# Nanobody design against a surface-adhesin protein E-like domain

The target is a surface-adhesin protein E-like domain-containing protein from Pseudomonadota.

Target sequence: MNKLITVILGLLLSSACYASGNWVKIMENEDAVLFLDKDSITQTQVEHVKRAELIFNNKKNAYSTVTVYEINCKSKQDHRVKISDYEKADAQGKLLGSQVINEPLEPADQRAVDLICH

Starting nanobody, numbered sequentially rather than by an antibody scheme: QVQLAESGGGLVQAGGSLRLSCAASGRTFNLGTDGWFRQAPGKERDFVAGISFFSGDPYYADSVKGRFTITRDNYKNTLYLQMDSLKPEDTAVYYCKGYYRDKDKRPLLIVWGQGTLVTVSS

Predicted structure:
Amino acid sequence: MNKLITVILGLLLSSACYASGNWVKIMENEDAVLFLDKDSITQTQVEHVKRAELIFNNKKNAYSTVTVYEINCKSKQDHRVKISDYEKADAQGKLLGSQVINEPLEPADQRAVDLICH
Amino acid sequence: QVQLAESGGGLVQAGGSLRLSCAASGRTFNLGTDGWFRQAPGKERDFVAGISFFSGDPYYADSVKGRFTITRDNYKNTLYLQMDSLKPEDTAVYYCKGYYRDKDKRPLLIVWGQGTLVTVSS
Repeated sequence: MNKLITVILGLLLSSACYASGNWVKIMENEDAVLFLDKDSITQTQVEHVKRAELIFNNKKNAYSTVTVYEINCKSKQDHRVKISDYEKADAQGKLLGSQVINEPLEPADQRAVDLICH
Repeated sequence: QVQLAESGGGLVQAGGSLRLSCAASGRTFNLGTDGWFRQAPGKERDFVAGISFFSGDPYYADSVKGRFTITRDNYKNTLYLQMDSLKPEDTAVYYCKGYYRDKDKRPLLIVWGQGTLVTVSS
């Protein structure tokens, strides 16, 4: 009886954790951690171009930033198309603001290429 | 408020050198890759060089590799671009790009400088 109730509650808690459930750490230094959300990877309408979300956690501050990237898997170049700031780490808390952007293409990080383009 | 100020542009003969500086005033950059871009007349703004926030490694467009060197002075909050063996094809307005977050104002801003003109004559 008690174990069955605990299992049901555990499943609900697991569902609440899905926001960070399939994230892969790409890079980390003493100041920040960068994750790829593998479930965010989608094919766009443009050949070779995929879209993915990366999560930046600043270790010195409580804030996090979710950045939407578009990556050309043939040319190995990317750019940011949207930035969203969150009150807490791991894209948690209040959405503080968003910005749609269109940056020039630049060389993509090879770890992100390996994970997104395969 | 944050301002990026590029300096060091000018007229130079082919084969010459210039050093560009990008000084940030206000809050420091704390996200993304700092970099240099350029825009020739009638063309789109193209990537030139950047420094990875996570590794500190520099990287370059193929057209400038071996001739240009990017460095960052964290104490002065300044990004540099040393340009050697300049060619007429390097003629452009050069822009630095950075990221800014006001401690009291959100969200994150992508910040571009106003640009510095580099003219390389043959």

All structures and binding outcomes here come from computation, not from experiment.

## CDR2 and its neighboring loops

Trial 1. What do S52D in CDR2 and R101Y in CDR3 do to the starting nanobody?

Result: Predicted affinity decreases sharply. Binder S52 has no stable contact, whereas R101 hydrogen-bonds to target T65 and forms a salt bridge with D85. Tyrosine cannot keep that charge pair, but the variant has no reliable pose to show what happens.

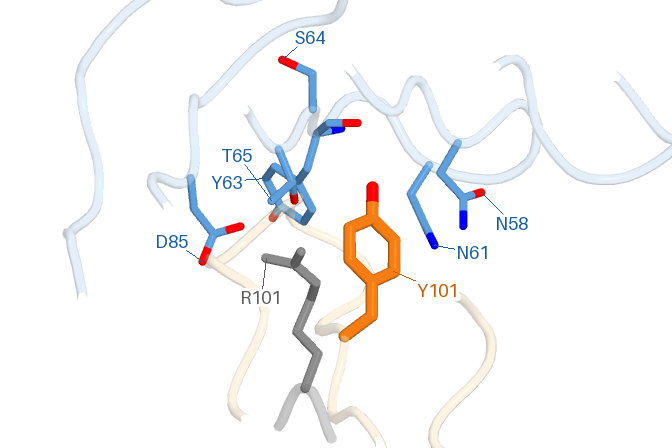
R101Y, overlaid on the earlier pose near target Y63, T65 and D85, with the old side chain gray, the new one orange and target residues blue. Throughout, dashed lines are the polar contacts of just the one model drawn; the description keeps to bonds found in a majority of the models.

Trial 2. What if T33R in CDR1 accompanies S52D and R101Y?

Result: Predicted affinity is about the same as at the start, which remains the best design so far. Binder T33 only grazes target R80, but arginine reaches the acidic D78 and E106. Binder D52 sits near like-charged target D109, and Y101 rests against Y63. Only T33R separates this trial from the first, so its salt bridges probably offset the other replacements.

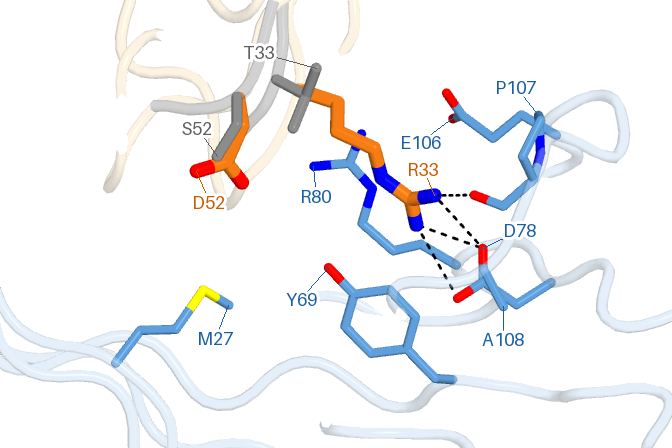
T33R and S52D with target D78, R80 and E106.

Trial 3. How does R101Y fare alongside S55D in CDR2?

Result: The variant is a poorer predicted binder. Binder position 55, previously unengaged, gains a salt bridge to target R111. That apparently does not repay exchanging R101's polar bonds for contact with target Y63, and binder L31 also leaves T65.

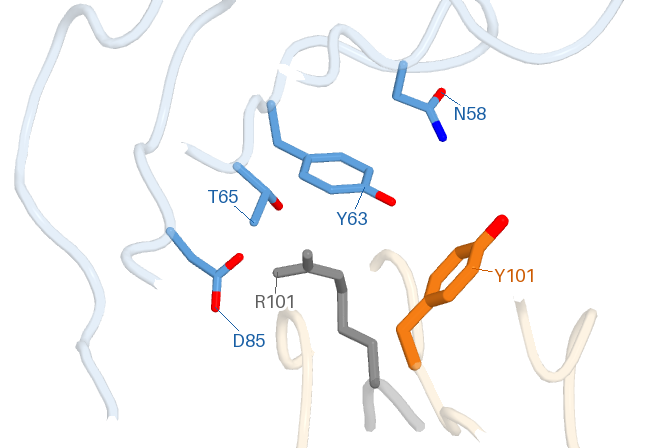
R101Y with target Y63, T65 and D85.

Trial 4. What follows from N30Q in CDR1 and R106L in CDR3?

Result: Predicted affinity is far lower. Binder N30 brushes target F56, while R106 lies against Y63 and L96. Leucine might seem suited to those neighbors, but no dependable pose emerges, and the contacts leave the drop unexplained.

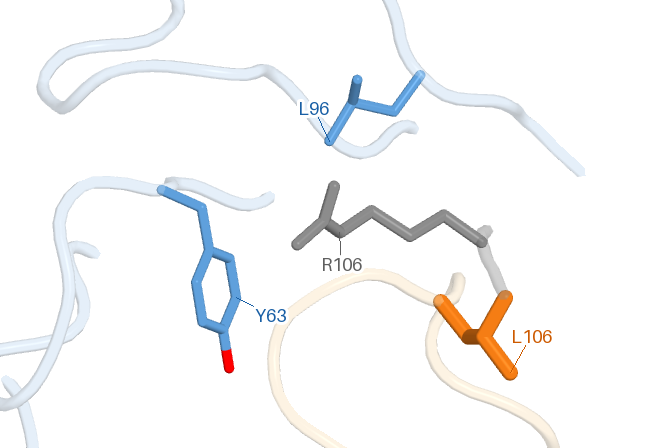
R106L with target Y63 and L96.

Trial 5. What about N30G, F53P, F54Y and L109I together?

Result: The set is computed to be strongly unfavorable, with no trustworthy pose. Binder N30 and L109 have only marginal contacts, but F53 and F54 cover a target patch that includes A32 and F56. Proline removes an aromatic ring and constrains the backbone, so it may disrupt that fit, though no replacement is tested alone.

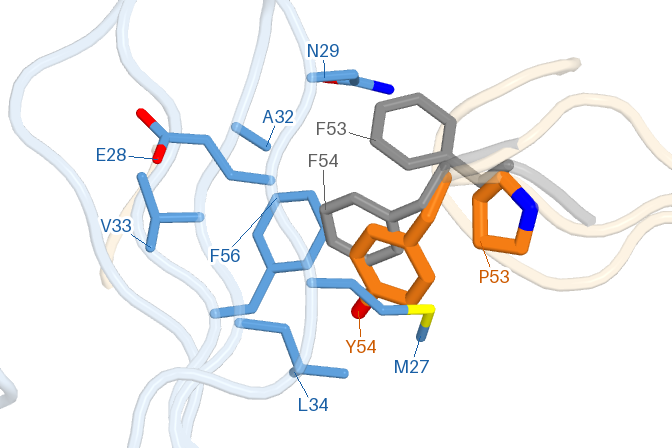
F53P and F54Y, overlaid on the earlier pose near target N29, A32, L34 and F56.

## CDR1, CDR3 and the central strands

Trial 6. What happens when T33R is paired with F53Y?

Result: This is a much better predicted binder and becomes the best design so far. In a shifted pose, binder R33 forms salt bridges with target D78, E103 and E106 and hydrogen-bonds to the backbone of D78 and P104. Binder Y53 keeps target F56 and trades N29 and A32 for L54 and R80. Arginine's long, positive side chain suits the acidic cluster, and trial 2 suggests it supplies at least part of the gain.

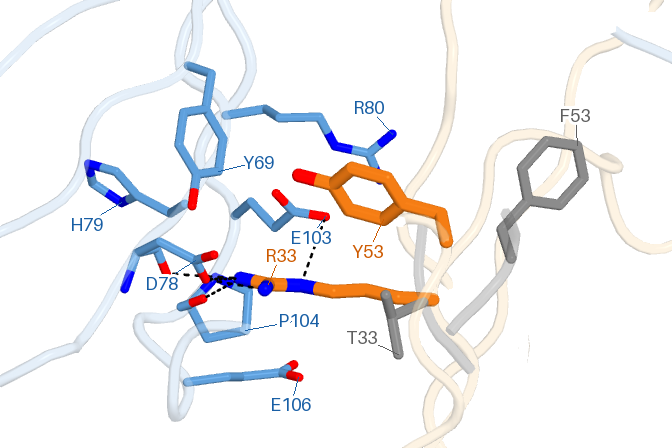
T33R and F53Y with target D78, R80, E103 and E106, the old binder overlaid on the new pose.

Trial 7. With those replacements kept, what do L31T and the CDR3 replacement P107L do?

Result: Predicted affinity decreases. The smaller binder T31 keeps target F56 but loses T65 and a backbone hydrogen bond to R80. These losses may outweigh binder L107's closer contact with target Q99 and a new salt bridge from binder D57 to R111.

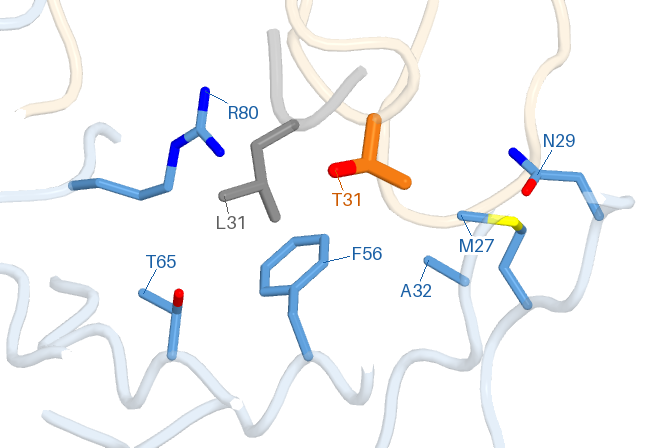
L31T with target F56, T65 and R80.

Trial 8. How does CDR3 respond to Y99T, R101Y, P107L and L108T?

Result: Predicted affinity increases, and all four are carried forward. The pose shifts, with binder T108 keeping leucine's contact with target I83 while adding hydrogen bonds to T65 and D85. Its hydroxyl may compensate as Y101 gives up the D85 salt bridge for Y63. Binder T99 bonds to target R80 instead of E103, and L107 settles against D85 and L96. The credit belongs to the group.

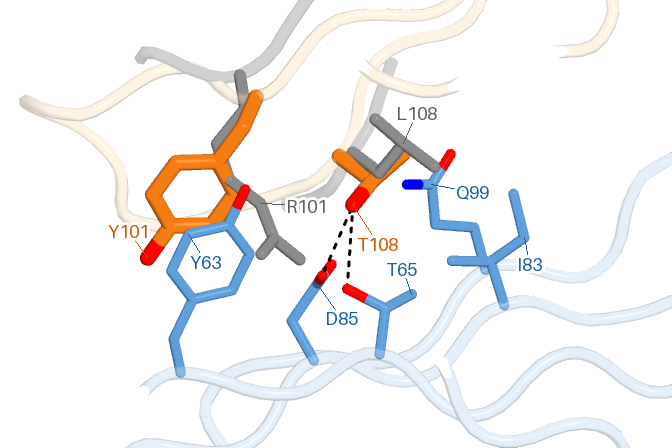
L108T and R101Y with target Y63, T65, I83 and D85, the old binder overlaid on the new pose.

## Around target D78, R80 and E106

Trial 9. What is the effect of R33F with Y101V?

Result: The design is a poorer predicted binder. Binder V101 still touches target Y63, but F33 has no lasting contact, and the pose moves. Losing arginine's salt bridges to target D78 and E106 is the likelier cause.

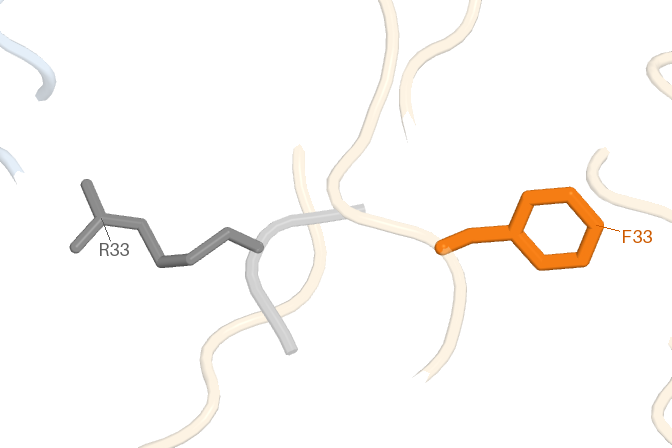
R33F, with the old binder overlaid on the new pose.

Trial 10. How do R33G, T108N and I110V fare?

Result: Predicted affinity decreases steeply. Glycine has no side chain to reach the target's acids. Binder N108 retains the hydrogen bonds to target T65 and D85, yet both it and the shorter V110 lose I83 as the pose shifts. Lost charge pairing and thinner nonpolar contact probably both matter.

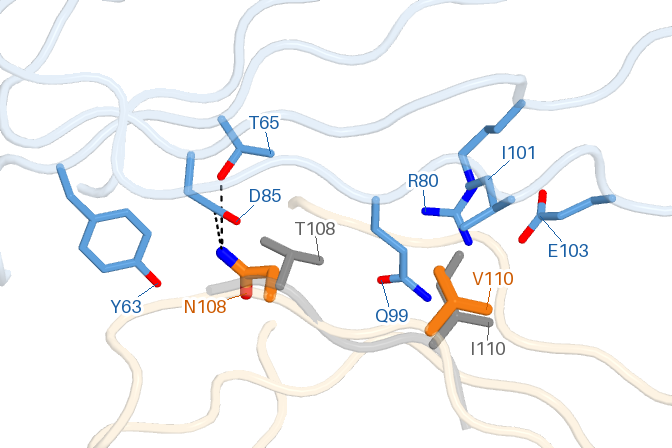
T108N and I110V with target T65, D85, Q99 and I101.

Trial 11. What do R33I, T99H and Y101R bring?

Result: The combination is computed to be unfavorable. Binder R101 regains target D85, but I33 and H99 hold no steady contacts, and T108 loses its bond to T65. One recovered salt bridge seems insufficient to replace the links to target D78, E106 and R80.

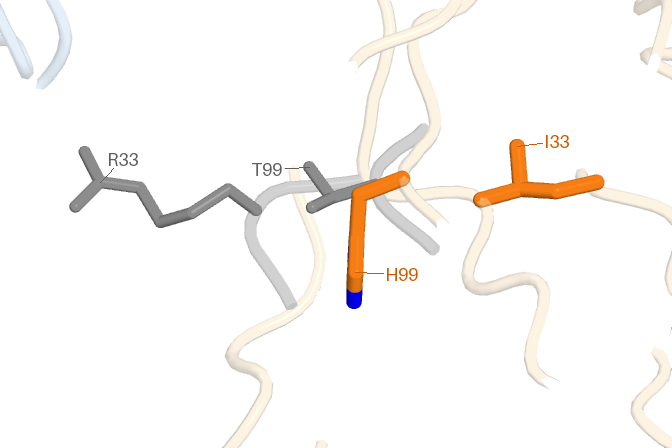
R33I and T99H, with the old binder overlaid on the new pose.

Trial 12. What comes of R33S, Y59L, L107F and T108R?

Result: Predicted affinity is much lower. In an altered pose, binder S33 bonds to target R80 rather than the acids, L59 loses tyrosine's hydrogen bond to E106, and F107 leaves L96. Binder R108 still contacts target I83 but lacks threonine's side-chain hydrogen bonds. The cost is probably spread across all three loops.

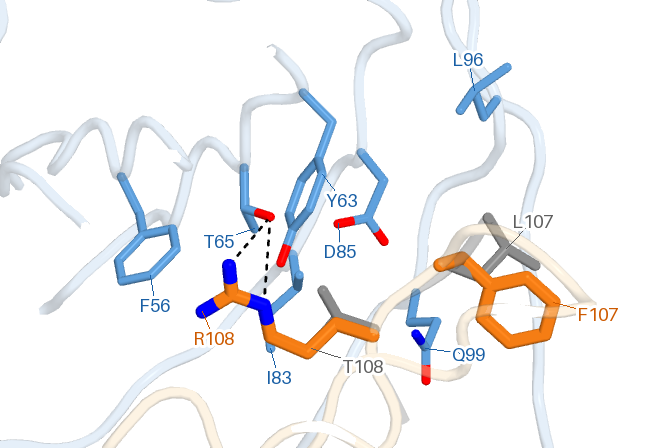
T108R and L107F with target T65, I83, D85 and L96.

## The F56 patch and the surrounding interface

Trial 13. How does L31T fare with P58T in CDR2 and K103L in CDR3?

Result: Predicted affinity is higher, making this the best design so far. Binder T31 touches target F56 as leucine does, T58 is as unengaged as proline, and L103 drops lysine's faint contact with N61. Binder R33 regains target E103, but these contacts do not clearly explain the gain. Unlike in trial 7, position 31 has no T65 or R80 contact left to lose.

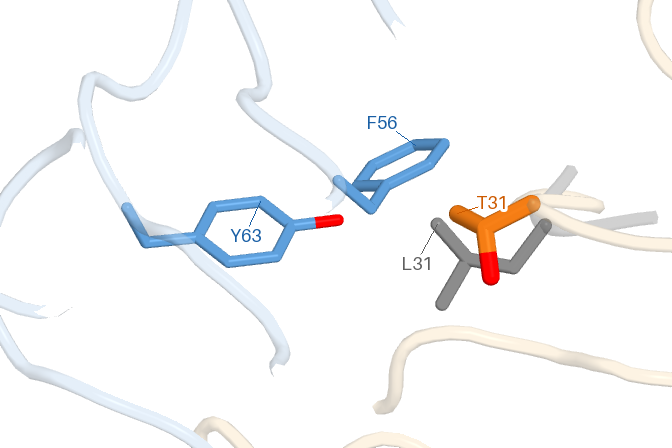
L31T with target F56 and Y63.

Trial 14. From this design, what do R33Y, D57Y and R106S do?

Result: The variant is a far poorer predicted binder. Neither tyrosine finds a stable partner, so binder position 33 loses the acidic cluster and position 57 loses its salt bridge to target R111. The short S106 scarcely reaches target L96. Removing both sets of charge pairs plausibly explains much of the decline.

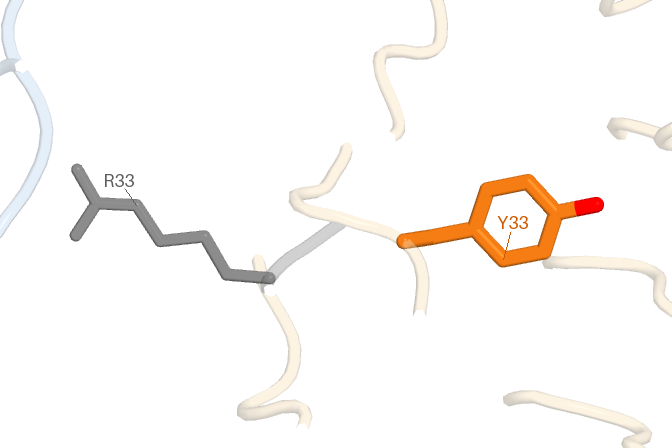
R33Y, with the old binder overlaid on the new pose.

Trial 15. What about T31M, R33Q and L107I?

Result: Predicted affinity decreases. Binder M31 adds contact with target T65, and Q33 hydrogen-bonds to Y69, but neutral glutamine cannot form arginine's salt bridges. Binder I107 also loses leucine's fit against target L96 and G97. Both charge and shape may contribute.

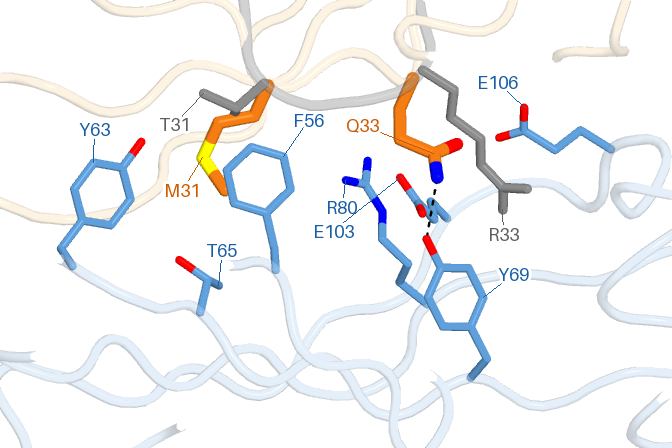
R33Q and T31M with target F56, T65, Y69 and E106.

Trial 16. What happens with S52R, F54D, T99S and Y101R?

Result: These replacements are computed to be unfavorable. Binder R52, where serine only skims target M27, gains salt bridges to E106 and D109. Binder R101 pairs with target D85, and S99 keeps the R80 bond. However, binder D54 gives up phenylalanine's contacts with target A32, V33, L34 and F56, suggesting that new charge pairs do not make up for uncovering this nonpolar patch.

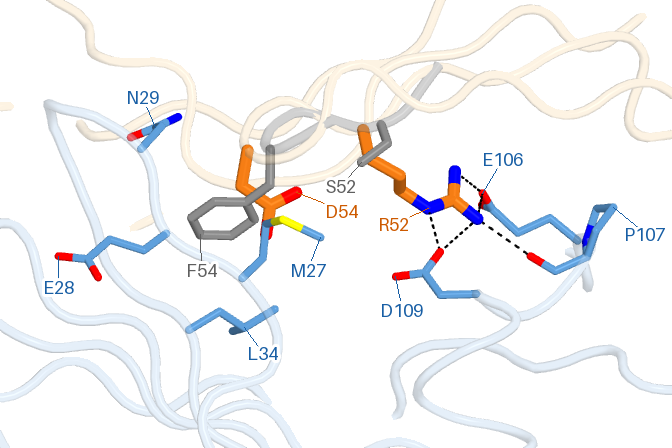
F54D and S52R with target M27, N29, L34, E106 and D109.

Trial 17. How do F54Y, R106Y and L107N compare with the best design so far?

Result: Predicted affinity is lower. Binder Y54 keeps part of the patch but loses target E28, V33 and L34, perhaps because its hydroxyl fits poorly there. Binder Y106 only grazes target L96, and N107 leaves it, so reduced contact in CDR3 may matter as much.

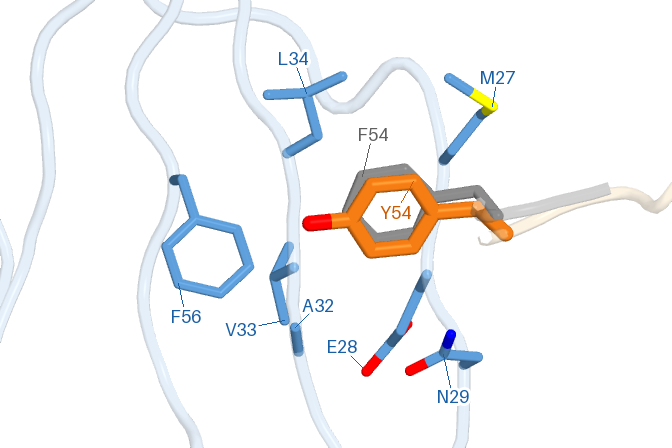
F54Y with target E28, V33, L34 and F56.

## What this target wants from a binder

The best design overall comes from trial 13. It carries L31T, T33R, F53Y, P58T, Y99T, R101Y, K103L, P107L and L108T, and is a far better predicted binder than the start, with a confidently modelled interface.

Final sequence: QVQLAESGGGLVQAGGSLRLSCAASGRTFNTGRDGWFRQAPGKERDFVAGISYFSGDTYYADSVKGRFTITRDNYKNTLYLQMDSLKPEDTAVYYCKGTYYDLDKRLTLIVWGQGTLVTVSS

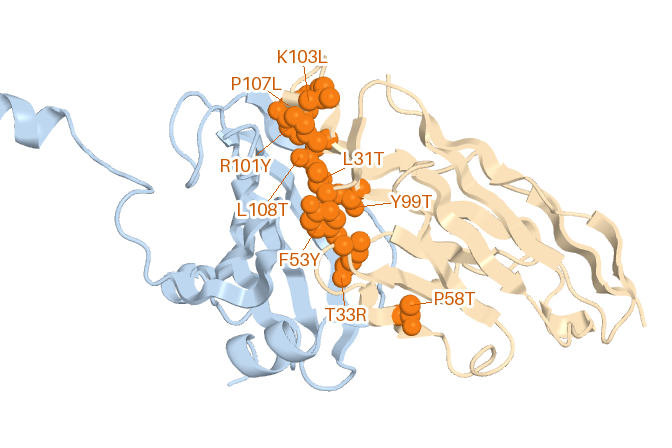
The final complex, with the target pale blue, the binder pale orange and side chains that differ from the start as orange spheres.

The predictions favor arginine at binder position 33, facing target D78, E103 and E106, with binder K97 sharing the two glutamates. They favor aromatic Y53 and F54 over the target patch around A32 and F56, and an acid at position 57 beside target R111.

In CDR3, they favor threonine at 108, which combines hydrogen bonds to target T65 and D85 with contact to I83. Binder L107 and I110 provide nonpolar contact with target L96 and I101, respectively, while T99 bonds to R80 and Y101 rests on Y63. Framework residues F37, F47 and W112 cover target P104 and P107.

The predictions argue against an uncharged residue at 33, a more polar one at 54, and adding salt bridges at the expense of nonpolar contact. Every trial combines replacements, so these preferences are inferences, best supported for R33.